User: How does this starting nanobody sit on its target, a BRCT domain-containing protein from Gammaproteobacteria?

Target: MSVLTFLYRDVTGVETTRSLVTWRESSRYIQGCSPTESLPKTYRKDRILQFFEGVHLLLGADAPPTPEPAPKAMPDMRPQILFTGFKSADKDRLESVATEHGFRVMKTVGKSLSILCIGGNAGPTKVESAQGYGAFILTEEQFSHLVKTGEVPC

Starting design: EVQLVESGGGVVQPGRSLRLSCAASGFTLRIFGAHWVRQAPGKGLEWIGYIYHNGRTDYNPSLKSLVTISRDDSTNTLYLQMNSLRAEDTAIYYCAKDRFAYTPYRTGDTIDYWGKGTLVTVSS

Predicted starting complex, target first:
Amino acid sequence: MSVLTFLYRDVTGVETTRSLVTWRESSRYIQGCSPTESLPKTYRKDRILQFFEGVHLLLGADAPPTPEPAPKAMPDMRPQILFTGFKSADKDRLESVATEHGFRVMKTVGKSLSILCIGGNAGPTKVESAQGYGAFILTEEQFSHLVKTGEVPC
Amino acid sequence: EVQLVESGGGVVQPGRSLRLSCAASGFTLRIFGAHWVRQAPGKGLEWIGYIYHNGRTDYNPSLKSLVTISRDDSTNTLYLQMNSLRAEDTAIYYCAKDRFAYTPYRTGDTIDYWGKGTLVTVSS
Repeated sequence: MSVLTFLYRDVTGVETTRSLVTWRESSRYIQGCSPTESLPKTYRKDRILQFFEGVHLLLGADAPPTPEPAPKAMPDMRPQILFTGFKSADKDRLESVATEHGFRVMKTVGKSLSILCIGGNAGPTKVESAQGYGAFILTEEQFSHLVKTGEVPC
Repeated sequence: EVQLVESGGGVVQPGRSLRLSCAASGFTLRIFGAHWVRQAPGKGLEWIGYIYHNGRTDYNPSLKSLVTISRDDSTNTLYLQMNSLRAEDTAIYYCAKDRFAYTPYRTGDTIDYWGKGTLVTVSS
């Protein structure tokens, strides 16, 4: 099992060595679990001073840290997802997960929709529209699997 | 399971062109973007570029004039076209899946699955 070990400076300036046995990365964060913790923690990459082990498992280990890009007036490149047929609390939770994983949450079915995620009360009209635009139709369980593993149900 | 298999590597003469392929399974390029990355002998990883779910591309600025990334959605296959190859382009070339459907930063640090790599040797 690979270990990612790094020196981290927190907001107060205290430097500590952190070790993760499982992790996920974004452009600005590493989120993962230490061998001794049951819940994942999130670390800002701009607060990591040095990697000690596992750096070869990270893209850009020999490249300079990518500066925080200034947003240009760029088109929104996030794939679009709509959740329908869920209770409000479930919908809010699922939408938050989707946003965290780089999806743009939509309010209506449009021609650029990538995924329609359906709950038990999903109506047939939205399903038919999404299918007509070529979107994937997923259940909550299939969406959860997709964000964990990247697998699309066949 | 997610798998990526590169092909098309080999020995080529300087100045020639080469097209690499990456057969992806277990995920779709229409939802998740994908990267090309290379590692020259004795050097670290160098990000080449990225293709978005909608087919747009971003490139490492230092390589942008030399490479083109494309895909075929019907076969879920990613391609890297390299032109005017030089000895310094000798490397193992990897395709890789991004963990997130989108990130505003294209450093390649969001990769969760890698192919085995295909070796390209540019030699006279």

Model: All structures and binding effects here come from computation, not measurement. Numbering is sequential along each chain, with no antibody scheme.

In CDR1, T28, I31 and F32 cover a largely hydrophobic target patch of F103, I115, F136, L146, G150 and V152. CDR2's Y52, H53 and R56 gather around target M77. CDR3's F100, A101 and Y102 lie against the target stretches M77 to P79 and H101 to F103, while binder Y105 and T107 reach the target loop from T66 to P69.

User: What does H53M do in CDR2?

Model: It brings a large predicted loss. H53 hydrogen-bonds to the backbone of target M77 and rests on P79, whereas the variant cannot be placed reliably. Methionine's side chain cannot replace that bond, which may be the reason. The start remains the parent, meaning the best design so far.

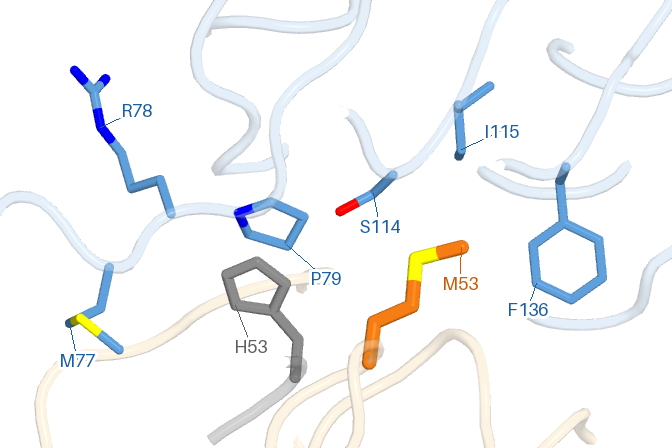
H53M near target M77, R78 and P79, with the old side chain gray, the new one orange and target residues blue. Here and below, any dashes link polar atoms that lie close in one sampled model; the discussion ignores those that don't recur across predictions.

User: And G26H in CDR1?

Model: That is a predicted gain, and it becomes the parent. Glycine only grazes target G150, E151 and V152. Histidine lies against E151 as the binder shifts, so the added side chain probably supplies useful contact surface.

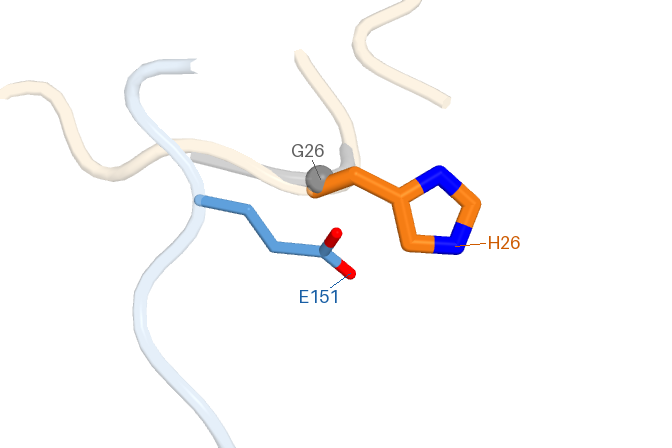
G26H beside target E151.

User: How does A101F fare in CDR3?

Model: It gives a predicted loss, so alanine stays. Binder A101 nestles against target P79 and F103 and shares a backbone hydrogen bond with target H101. With phenylalanine, no dependable pose emerges. The ring may be too bulky where the backbones approach so closely.

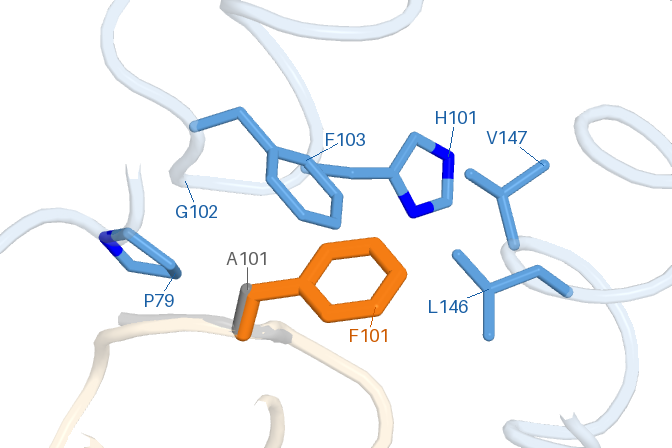
A101F laid onto the earlier pose, near target P79, H101 and F103.

User: What about Y102L next door?

Model: The predicted loss is large, and the parent is unchanged. Binder Y102 touches target M77, R78 and G102, but the leucine variant's placement is uncertain. A wholly nonpolar side chain may be a poor neighbour for that arginine.

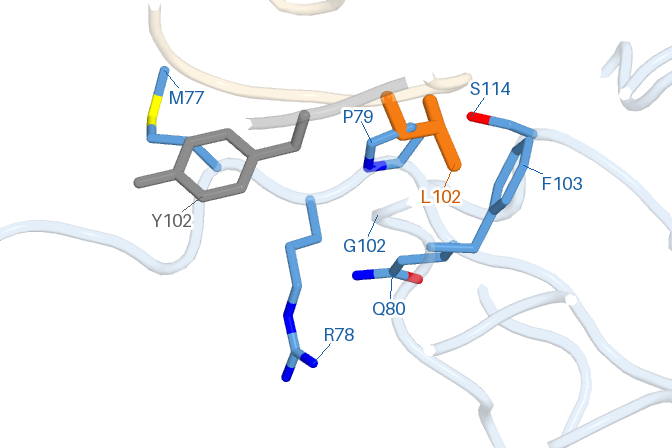
Y102L laid onto the earlier pose, near target M77, R78 and G102.

User: And Y102D at the same position?

Model: This swap yields a predicted gain and is carried forward. Aspartate keeps tyrosine's contacts with target R78 and G102 but leaves M77. The pose adjusts, adding contact between binder Y52 and target M74, and between binder Y105 and target P69. A negative charge plausibly suits the positive R78, though the modelled contact is packing rather than a salt bridge.

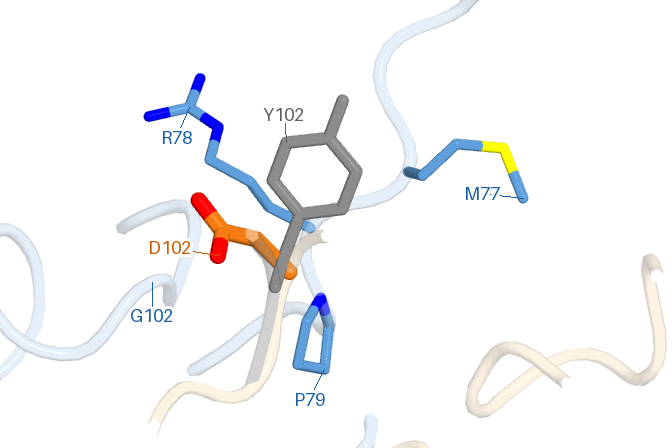
Y102D near target M77, R78 and G102, with the old binder laid onto the new pose.

User: Further along CDR3, what does Y105V do?

Model: It causes a large predicted loss, so tyrosine is kept. Y105 lies along target P67, E68 and P69. Valine meets target T42 instead, in an altered pose that also separates binder Y52 from target M74. The cost could reflect that rearrangement as much as the missing ring contacts.

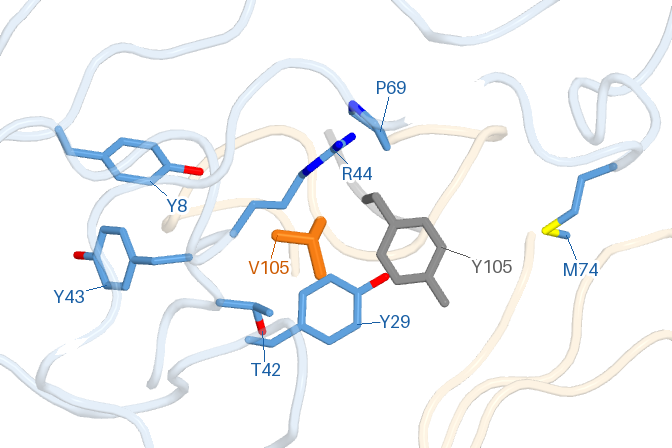
Y105V with target Y29, T42, P69 and M74.

User: Back in CDR1, how does T28S compare?

Model: A predicted gain makes it the new parent. Threonine touches target F136 and V152, while serine keeps only F136 as the binder resettles. Dropping a methyl group may let the loop sit more comfortably, even with less contact.

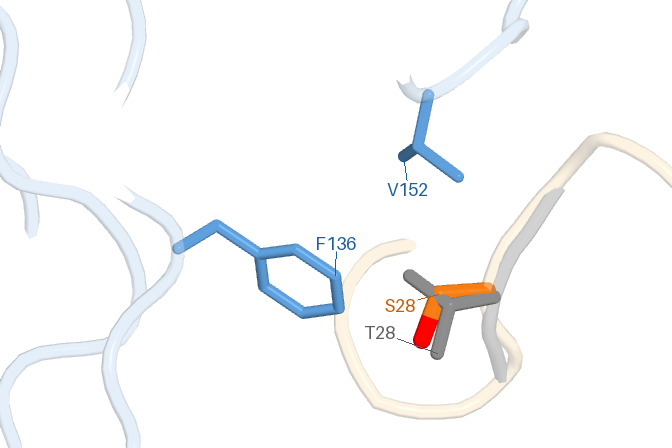
T28S near target F136 and V152, with the old binder laid onto the new pose.

User: What happens with H26F?

Model: Predicted binding is about level, and histidine stays. In the current parent, H26 makes a backbone-to-backbone hydrogen bond with target V152. Phenylalanine preserves it despite some movement. That bond needs no particular side chain, which may explain the tolerance.

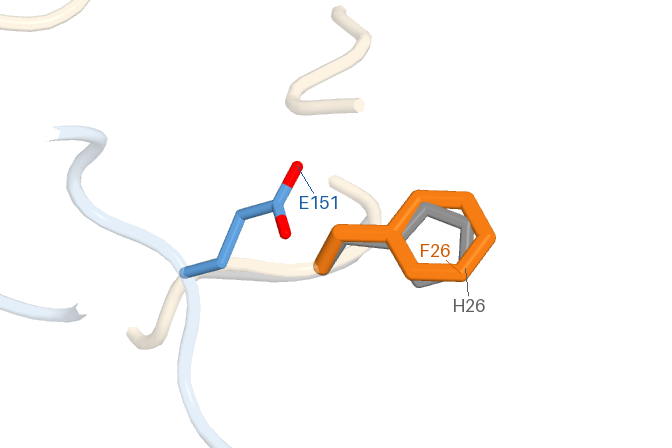
H26F near target E151, with the old binder laid onto the new pose.

User: And the trial of D102N in CDR3?

Model: It comes out as a predicted loss, leaving aspartate in place. Asparagine still touches target R78 but trades G102 for M77. Binder A101 picks up target G102, while binder R106 loses its hydrogen bond to the backbone of target E100. Asparagine is nearly aspartate's shape but neutral, supporting the idea that charge helps here.

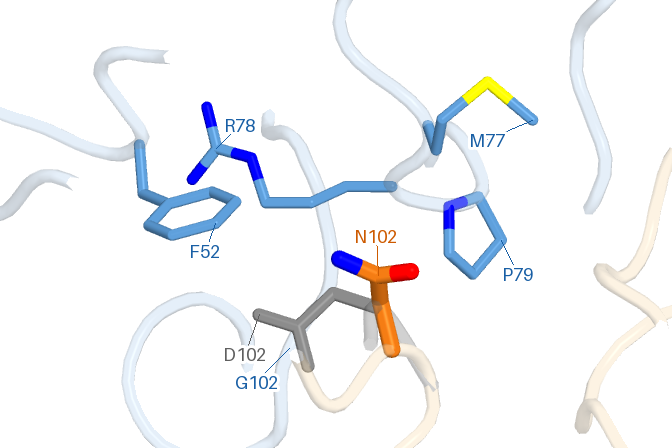
D102N near target M77, R78 and G102, with the old binder laid onto the new pose.

User: How about Y105W?

Model: Tryptophan produces a large predicted loss and is set aside. In this parent Y105 no longer has a consistent target contact, and W105 has none either. The pose moves, but the contacts do not explain the result.

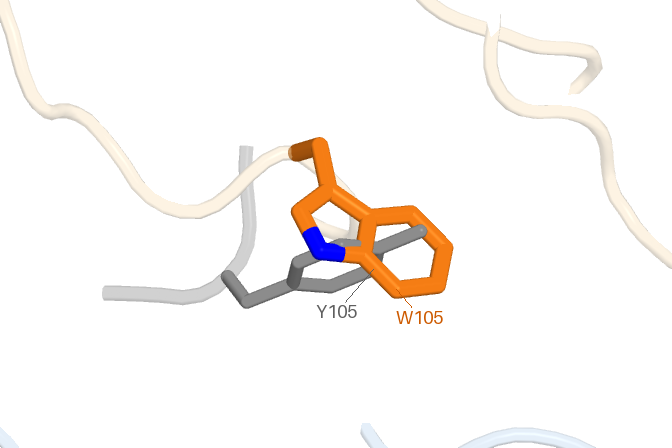
Y105W with the old binder laid onto the new pose and no target residue close enough to draw.

User: What does F32L do in CDR1?

Model: A large predicted loss follows, so F32 remains. Its ring rests on target L146 and G150, and leucine reaches only G150. As the binder moves, its R30 leaves target F136 and its D102 leaves target R78 and G102. The ring may help seat the wider interface.

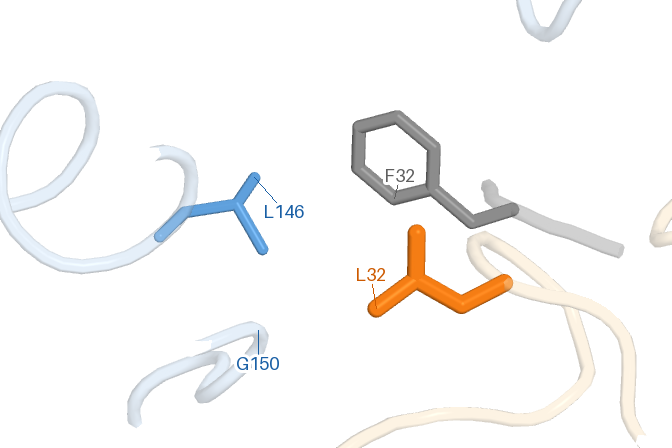
F32L beside target L146 and G150.

User: And S28V in the same loop?

Model: That swap is a large predicted loss, and serine is retained. Valine keeps target F136 and restores the V152 contact that threonine had, with a change of pose. Serine outranks both, suggesting that this spot prefers a small, unbranched side chain, perhaps with a hydroxyl.

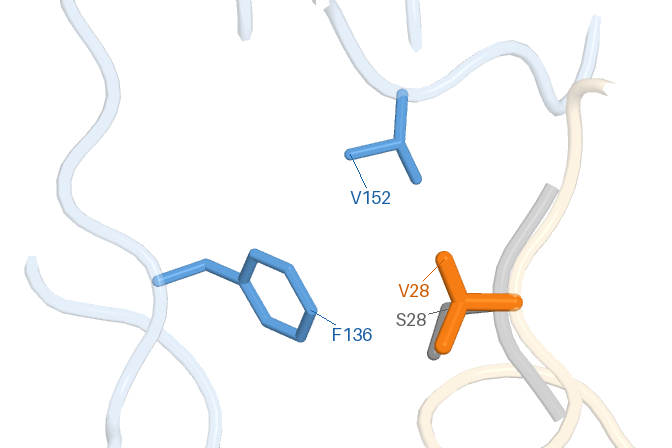
S28V beside target F136 and V152.

User: How does F32M turn out?

Model: The parent stands, since methionine gives a large predicted loss. Like phenylalanine, it touches target L146 and G150. In the shifted pose, binder H26 meets target E151 and binder I31 meets target V152, but binder R106 loses its bond to target E100. With both leucine and methionine falling short, the ring's flat, rigid shape seems to matter beyond hydrophobicity.

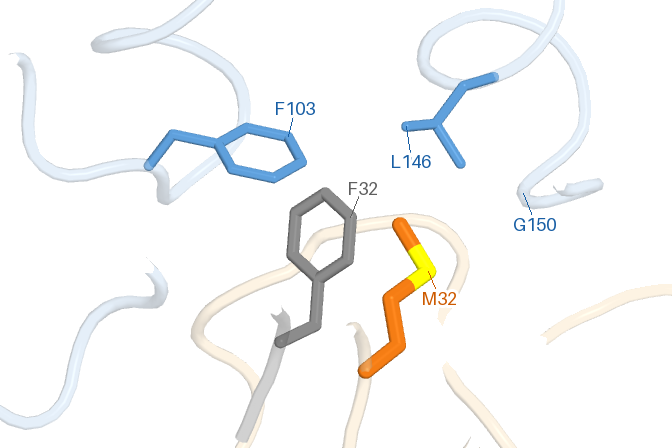
F32M with target F103, L146 and G150.

User: What about N54P in CDR2?

Model: It leads to a large predicted loss and is not kept. N54 merely brushes target M77, yet the proline variant has no trustworthy pose. Proline restricts the backbone and removes its amide hydrogen, so it may distort the turn that presents binder H53.

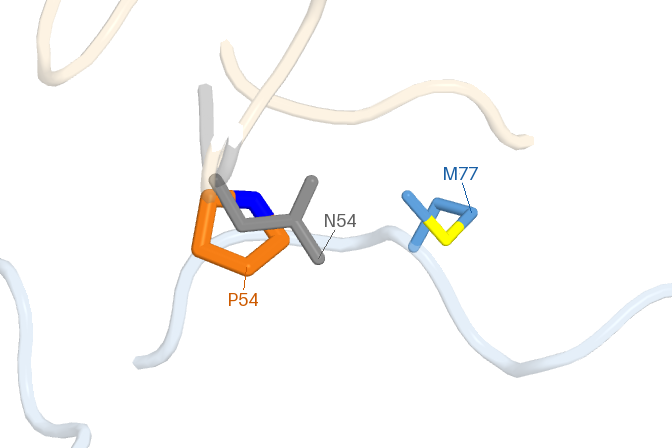
N54P laid onto the earlier pose, near target M77.

User: And T107V in CDR3?

Model: Predicted binding is essentially unchanged, and the parent keeps threonine. T107 has no persistent target contact by now, and valine gains none, although the pose shifts. Exchanging a hydroxyl for a methyl apparently matters little here.

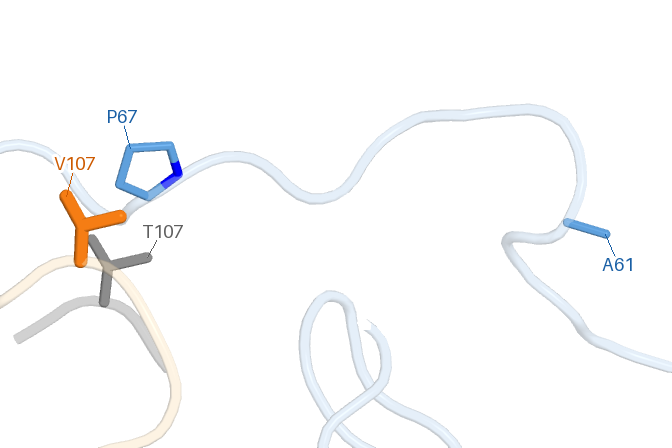
T107V with target A61 and P67.

User: Which design ranks best overall?

Model: The one carrying G26H, T28S and Y102D, a large predicted gain over the start with a confidently modelled interface.

Its sequence: EVQLVESGGGVVQPGRSLRLSCAASHFSLRIFGAHWVRQAPGKGLEWIGYIYHNGRTDYNPSLKSLVTISRDDSTNTLYLQMNSLRAEDTAIYYCAKDRFADTPYRTGDTIDYWGKGTLVTVSS

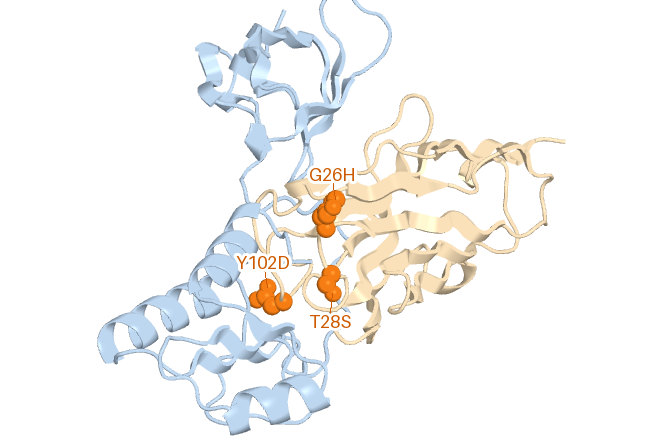
The final complex, with the target pale blue, the binder pale orange and the side chains changed by G26H, T28S and Y102D as orange spheres.

User: So what does this target want from a binder?

Model: The predictions favor a CDR1 fitted to the hydrophobic patch, with I31 against target F103, I115 and F136, aromatic F32 on target L146 and G150, and small S28 beside target F136. Binder position 26 accepts histidine or phenylalanine, its backbone bonding to target V152.

Around target M77 to P79, they favor binder H53 as a hydrogen-bond partner, compact A101 and negatively charged D102. Tyrosine is preferred at binder position 105, although the final contacts do not show why.

The binder changes they disfavor are methionine at 53, proline at 54, a bulky ring at 101, leucine or asparagine at 102, valine or tryptophan at 105, branching at 28, and leucine or methionine in place of the ring at 32.